# Fitting a minibinder to the helical face of a stability determinant

The surface this binder covers is mostly helical, with hydrophobic side chains set among charged and polar ones and a tryptophan contributed by a strand. It belongs to a stability determinant from Pseudomonadota, possibly one domain of the full protein.

Target sequence: MQIIWRQRARMSLAKIIRYISNEDPKAAQAILERLQSAILPVADHPYLYRPGRVPGTRELVAHPNYVLVYRVTLERIEVVNVIHARQEYPSF

The 67-residue starting minibinder: SLKELRGQILEEIAKILMPKDPKARKTFIKLIKNGKFEEAKKYVEKKHPEQKKDVKGWVAFLKFVMQ

The predicted pose of the binder on its target:
């Protein structure tokens, strides 16, 4: 399955990585690579991770501090958000 | 792919910095993709001086992750 990152997820990711890079650019690169790599197995195992709090999503704890929120469509995996592990999720 | 994601993040950063200037966004993106990070920073500082502080942080990030 193809993996795409929706705009909200790309924006959230960029904000997180920039925040980290202000203190430690090497750590920021490592986190970016870790988060991107964490979603790759979902292309072969779309339902590997638990359903998320938002209906129709699933949550992958890609890092102790970061959760990837994704959807499975008929043809692809869509990363819809990146959140802090202790952040409140948006209501839908 | 990671390359694709990096390119998409670059586009989002350009929108954050220059939401009302598509030509400047294209120029910035081209400079970054060609490894001209200092030139890209100076370009945005000249075109959009209000972004001087933010562009410094974004270009430092991009210099590190786009290599």
């Amino acid at each position: 399955m193809q993996i795409i990152w929706r705009q909200r997820a790309r924006m959230s990711l960029a904000k997180i990585i920039r925040y980290i890079s202000n203190e430690d650019p090497k750590a920021a690169q490592a986190i970016l690579e870790r988060l991107q790599s964490a979603i790759l197995p979902v292309a072969d195992h779309p339902y590997l991770y638990r359903p998320g709090r938002v209906p129709g999503t699933r949550e992958l704890v890609a890092h102790p501090n970061y959760v990837l929120v994704y959807r499975v469509t008929l043809e692809r995996i869509e990363v819809v958000n990146v959140i802090h592990a202790r952040q409140e999720y948006p209501s839908f | 792919s990671l390359k694709e994601l990096r390119g998409q993040i670059l586009e989002e950063i350009a929108k954050i910095l220059m939401p009302k200037d598509p030509k400047a966004r294209k120029t910035f993106i081209k400079l970054i993709k060609n490894g001209k990070f200092e030139e890209a920073k100076k370009y945005v500082e000249k075109k959009h001086p209000e972004q001087k502080k933010d562009v410094k942080g974004w270009v430092a990030f991009l210099k590190f992750v786009m290599q």

All structures and binding outcomes here are computer predictions, not measurements. The binder meets the target through its helices 1 and 4. Mutations always refer to the binder, target residues are marked as such, and each variant is built from and compared with the best design so far.

## Helix 1 and its partner, helix 4

Problem: On helix 1, I9 touches target L13 and E12 forms a salt bridge with target R10. If we introduce I9->E + E12->D, should we expect improvement?

Solution: No, expect a decline. The binder has no reliable predicted placement. A charge beside a leucine and a shorter reach toward the arginine are both plausible costs.

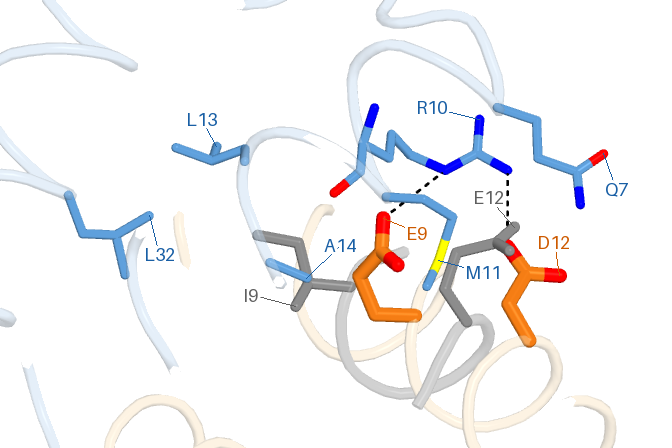
I9->E + E12->D near target R10 and L13, with old side chains gray, new ones orange and target residues blue. The close-ups each come from a single predicted structure, whose polar contacts are dashed; the text goes by what most predictions agree on, which may be fewer bonds.

Problem: L5 lies against target W5, L13 and Q36, I9 against target L13, and helix 4's F61 against target I17 and S21. Is L5->M + I9->F + F61->S an upgrade?

Solution: No, a predicted downgrade, with the docking uncertain. Serine gives up a broad hydrophobic surface, though either companion mutation could also hurt.

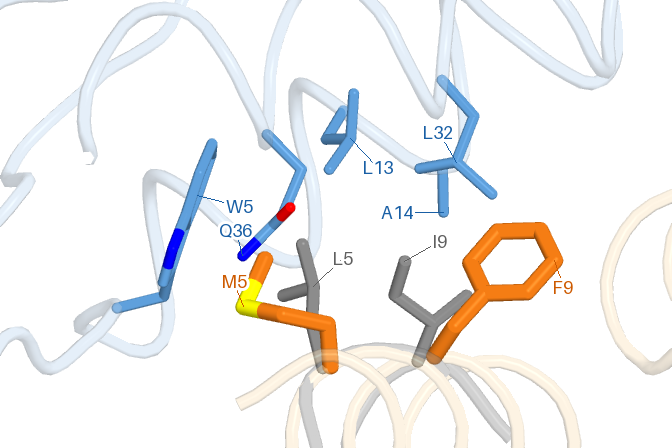
L5->M + I9->F near target W5 and L13, overlaid on the earlier pose.

Problem: I16, on helix 1, touches target M11, while L5 and F61 cover target W5 and I17. Suppose L5->V + I16->W + F61->V is present. Is the binder poorer?

Solution: Yes, it is predicted to be poorer, and no dependable complex emerges. The valines may leave gaps, or the tryptophan may crowd its neighbours.

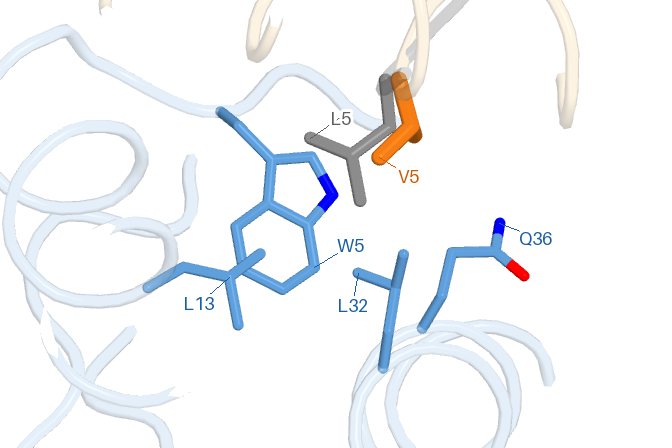
L5->V beside target W5, L13 and Q36, laid onto the earlier pose.

Problem: Take L5 by target W5, E12 by target R10, and F61 by target I17 and S21. Should L5->F + E12->D + F61->L improve the binder?

Solution: No, expect no meaningful change. F5 keeps leucine's partners, D12 bridges to target R10 and touches target M11, and L61 meets target A14 and I17. Binder I9 loses target L13. Each position keeps its chemical character, which may explain the tolerance, but the mutations are not carried forward.

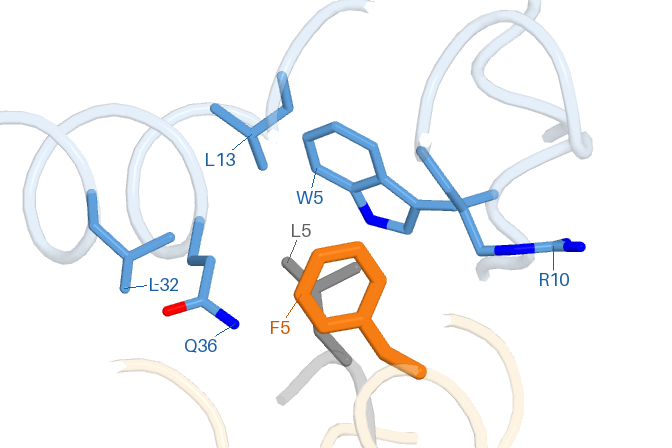
L5->F among target W5, L13 and Q36.

Problem: Helix 1's Q8 rests against target R10, and F61 against target I17 and S21. Is Q8->W + F61->N an upgrade?

Solution: No, a computed downgrade, without a trustworthy binding geometry. Polar asparagine is probably a poor partner for isoleucine, although the tryptophan's effect cannot be separated out.

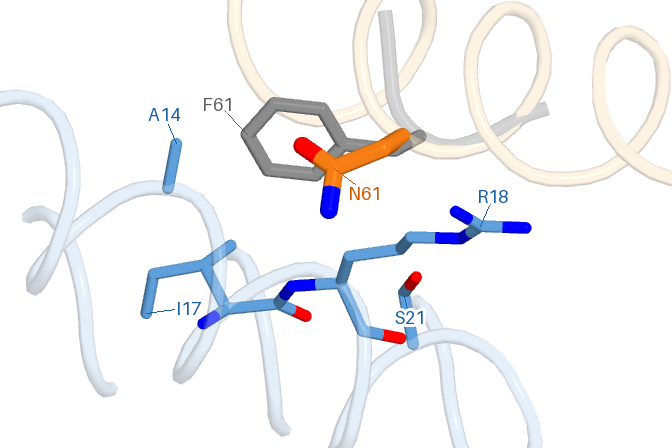
F61->N near target I17 and S21, superimposed on the earlier pose.

Problem: L5 meets target W5 and L13, I16 meets target M11, and helix 4's W58 meets target A14 and R18. Does L5->E + I16->M + W58->N make a poorer binder?

Solution: Yes, the prediction is poorer and the placement unresolved. One likely cost is taking a carboxylate out of water and setting it among hydrophobic side chains.

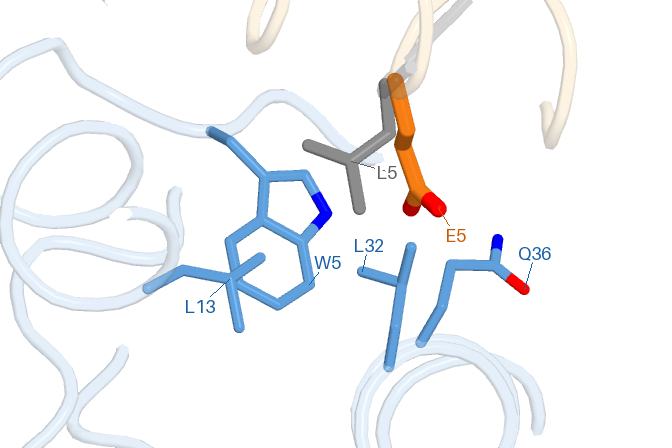
L5->E beside target W5 and L13, overlaid on the earlier pose.

## The polar borders of the interface

Problem: On helix 4, D54 forms a salt bridge with target R18, which G57 only grazes. L5 lies by target W5. Should we expect improvement from L5->V + D54->E + G57->Q?

Solution: No, expect a decline, with no clear docking to inspect. The charge is conserved, so altered side-chain size is a reasonable suspect at any of these sites.

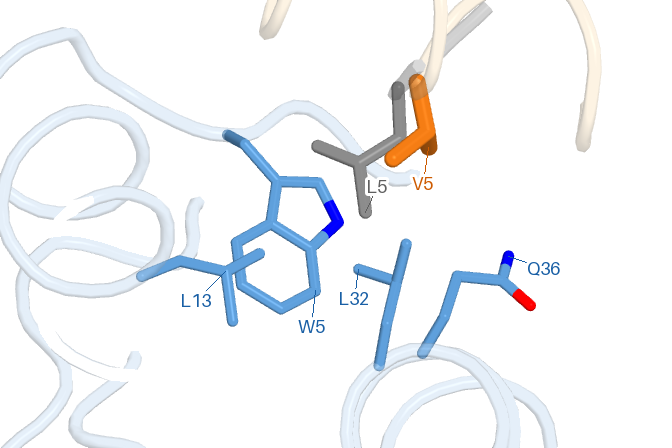
L5->V near target W5, L13 and L32, shown in the earlier pose.

Problem: Helix 1's L2 touches target Q36, loop residue K20 has no consistent partner, and helix 4's F64 covers target P25, K26 and Q29. Is L2->I + K20->D + F64->K an upgrade?

Solution: No, a predicted downgrade. The binder's position is too uncertain for contacts to explain why.

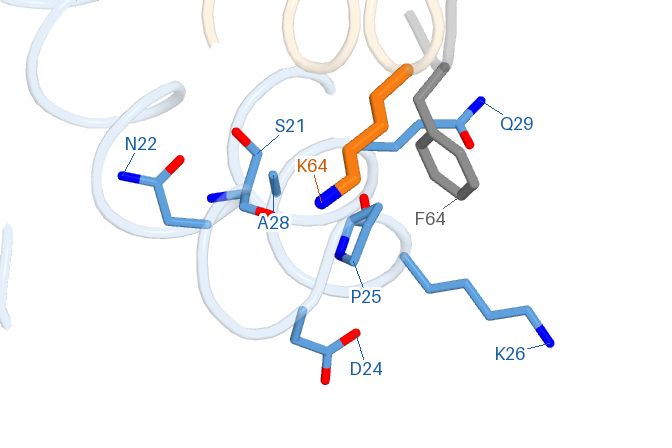
F64->K near target P25, K26 and Q29, laid onto the earlier pose.

Problem: L2 and Q8 lean on target Q36 and R10, respectively. Suppose we make L2->Y + Q8->Y. Is the binder poorer?

Solution: Yes, it is modelled as poorer, with no settled arrangement. One or both rings may be too bulky here. The starting sequence remains the best design so far.

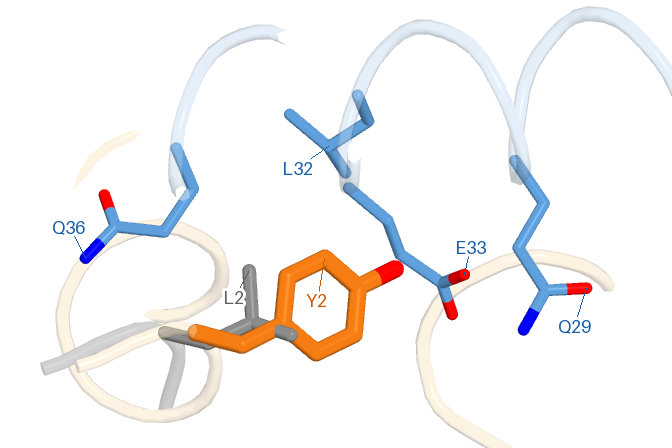
L2->Y beside target E33 and Q36.

Problem: Helix 1's I13 makes no steady target contact, while F64 covers target P25, K26 and Q29. If we introduce I13->L + F64->R, should the binder improve?

Solution: Yes, a large improvement is expected, and both mutations carry forward. Binder L13 reaches target A14, while R64 keeps phenylalanine's partners and adds a hydrogen bond to target Q29. Elsewhere, I16 gains target A14 as W58 loses it, and F61 gains target Q29 and L32. Leucine's different branching may seat the helix better, and arginine offers both a nonpolar stem and a hydrogen-bonding tip. Neither mutation can take the credit alone.

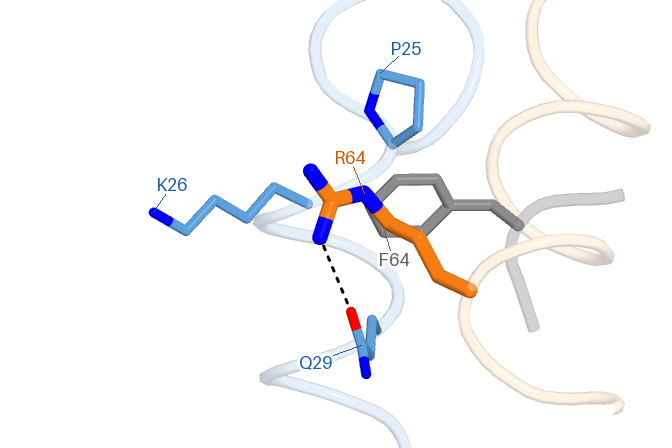
F64->R with target P25, K26 and Q29.

## Around target R18 and L32

Problem: F61 now sits among target I17, A28, Q29 and L32. D54 skims target R18 and N22, and L5 still meets target W5, L13 and Q36. Is L5->V + D54->T + F61->Y an upgrade?

Solution: No, a large predicted downgrade, with no reliable placement. Tyrosine's hydroxyl may suit that mostly nonpolar site badly, but V5 has also appeared in earlier declines.

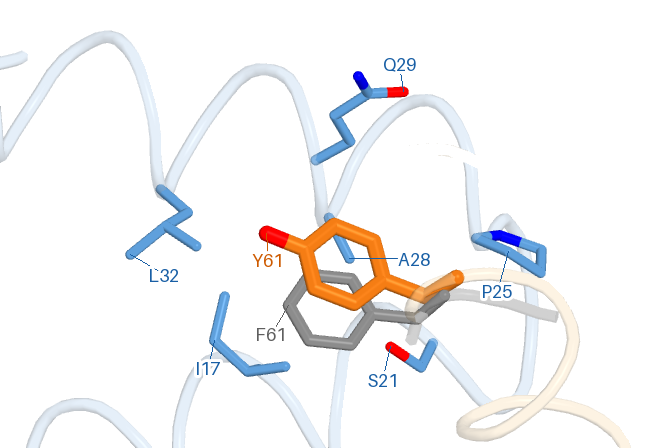
F61->Y among target I17, A28 and L32, overlaid on the earlier pose.

Problem: On helix 1, R6 forms a salt bridge with target E33 and K15 brushes target Q7. W58 lies along target R18. Does R6->Y + K15->N + W58->I make a poorer binder?

Solution: No, a far better one is predicted, and it becomes the best design so far. Y6 lies against target L32 and hydrogen-bonds to target E33, N15 grazes target M11, and I58 keeps target R18. Binder L2, I9 and D54 gain packing with target E33, L32 and R18, respectively, while R64 loses its packing against target Q29. Tyrosine may repay the lost salt bridge by serving a hydrophobic and a polar neighbour at once, though its share is not isolated.

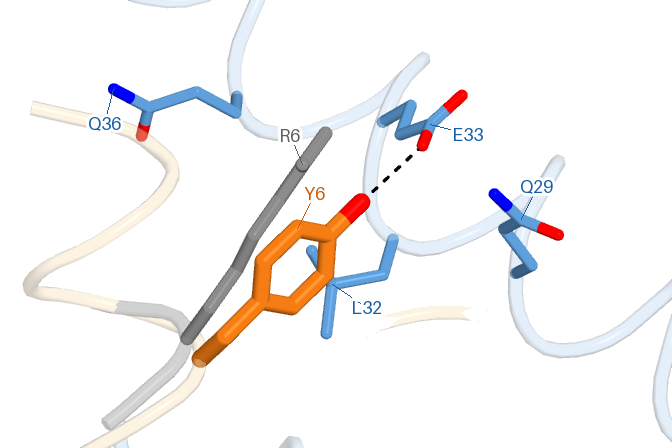
R6->Y beside target L32 and E33.

Problem: Q8 touches target R10, while D54 rests against target R18 and hydrogen-bonds to target N22. Should Q8->V + D54->A bring an improvement?

Solution: No, expect a decline. V8 keeps its partner, but A54 makes only glancing contact with target N22. Helix 1's contacts also shift: I9 and E12 gain target A14 and binder L13 gains target R18, while I9 loses target R10 and L32 and E12 loses target M11. The missing hydrogen bond or this rearrangement could be responsible.

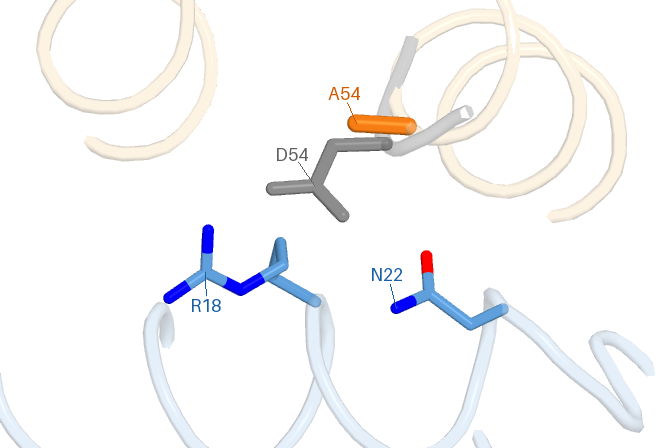
D54->A near target R18 and N22.

Problem: I9 contacts target R10, L13 and L32. D54 and R64 hydrogen-bond to target N22 and Q29, respectively. Is I9->A + D54->E + R64->Q an upgrade?

Solution: No, a steep computed downgrade. Both hydrogen bonds survive, E54 adds a salt bridge to target R18, and Q64 adds a hydrogen bond to the backbone of target P25. A9, however, only brushes target I17. Extra polar contacts apparently fail to offset the lost hydrophobic packing, although alanine is not tested alone.

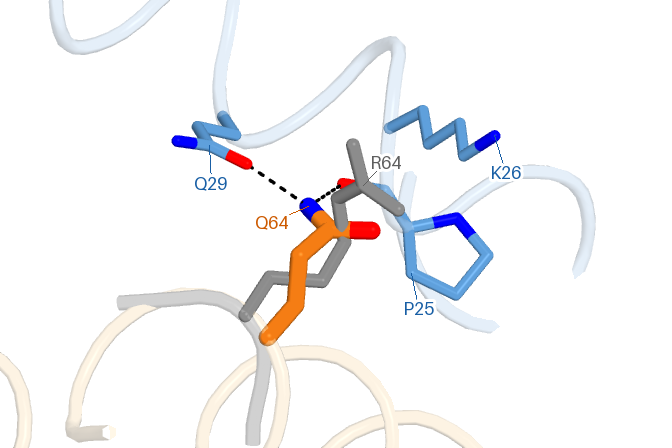
R64->Q with target P25, K26 and Q29.

## The helix ends, the central patch and the scaffold

Problem: L2 touches target E33 and Q36. Neither E11 on helix 1 nor T27 on helix 2 has a regular target partner. With L2->I + E11->K + T27->V, is the binder poorer?

Solution: No, it is predicted to be about as good, and the best design so far stays. I2 keeps both contacts, while K11 and V27 remain unengaged. I9 loses target L32, suggesting that this contact alone is dispensable.

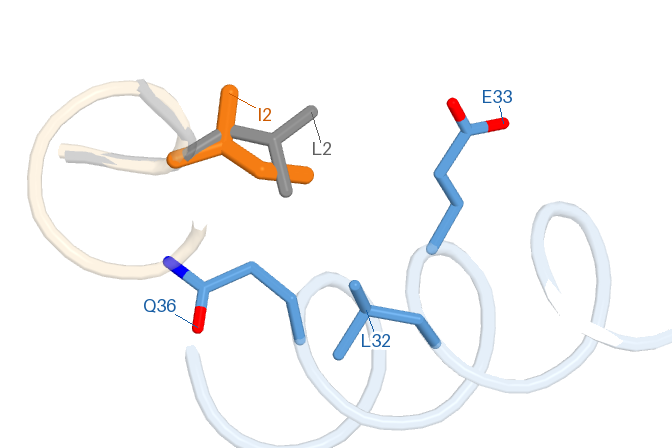
L2->I beside target E33 and Q36.

Problem: D54 engages target R18 and N22, and F61 nestles among target I17, A28, Q29 and L32. If we introduce D54->Q + F61->H, should we expect improvement?

Solution: No, expect a large decline. Q54 keeps target R18 but drops the hydrogen bond. H61 bonds to the backbone of target P25 but loses target L32, as does I9. Y6 loses its bond to target E33, and Q8 its contact with target R10. A smaller, more polar ring, a longer, neutral residue at 54, or both may unsettle the fit across the two helices.

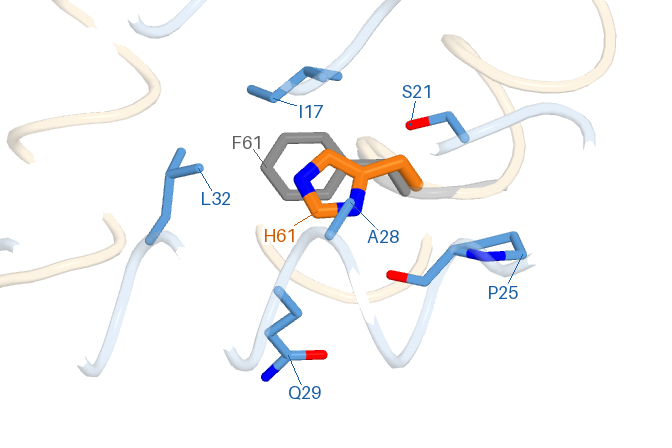
F61->H among target I17, P25, A28 and L32.

Problem: L2 meets target E33 and Q36, and V65, near the end of helix 4, meets target Q29. Is L2->I + V65->T an upgrade?

Solution: No, more of a predicted sidegrade, and it is not retained. Both replacements keep their partners, probably because they are close in size to the originals.

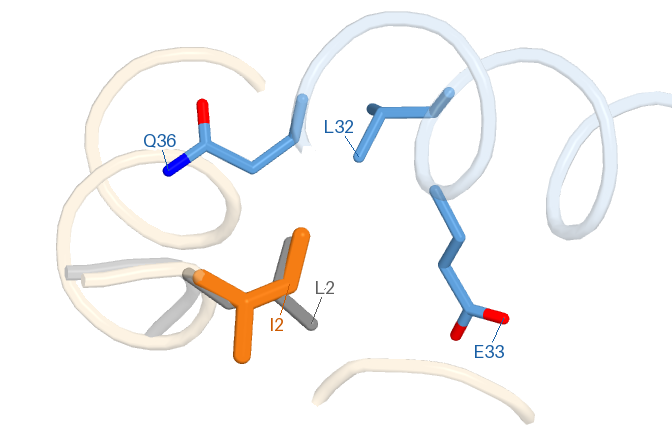
L2->I near target L32, E33 and Q36.

Problem: K33 on helix 2 and F37 on helix 3 have no lasting contact with the target. Suppose K33->L + F37->Y is present. Is the binder poorer?

Solution: No, it is computed to be about as good as before. Neither new residue engages the target, which likely explains why, and neither is carried forward.

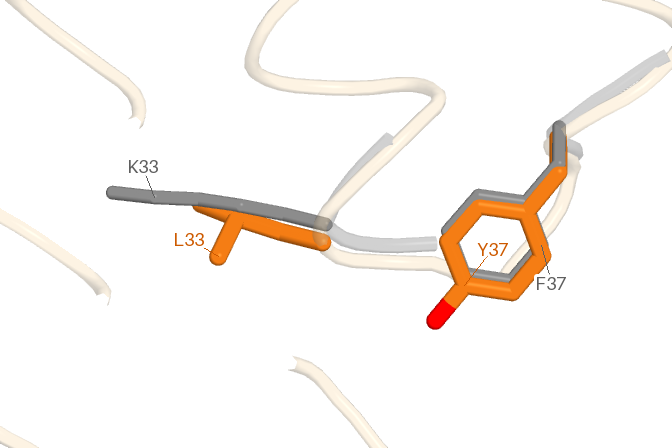
K33->L + F37->Y, with no target residue close enough to draw.

## What this surface wants

The best design overall carries R6->Y + I13->L + K15->N + W58->I + F64->R. It is predicted to bind far better than the start, with a confidently modelled interface.

Final sequence: SLKELYGQILEELANILMPKDPKARKTFIKLIKNGKFEEAKKYVEKKHPEQKKDVKGIVAFLKRVMQ

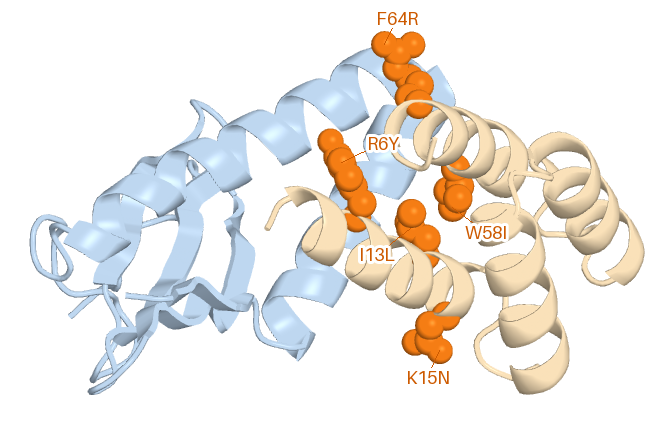
The final complex, with the target pale blue, the binder pale orange and side chains that differ from the start as orange spheres.

Along helix 1, the predictions favor substantial hydrophobic side chains: L5 against target W5, I9 against target L13, binder L13 against target A14 and I17, and I16 against target M11 and A14. Beside them, an acid at 12 pairs with target R10, and Y6 spans target L32 and E33.

Along helix 4, they favor F61 among target I17, A28 and L32, and I58 against target R18. On either side, D54 and R64 combine packing with hydrogen bonds to target N22 and Q29. Similar-sized replacements are tolerated at 2 and 65, as are the mutations tried away from the interface at 11, 27, 33 and 37.

The predictions disfavor variants with small or charged residues at 5 or 9, small or polar residues at 61, or a replacement for D54. Because these mutations always arrive with others, each preference is an inference. Taken together, they favor adding polar contacts only where the hydrophobic packing stays intact.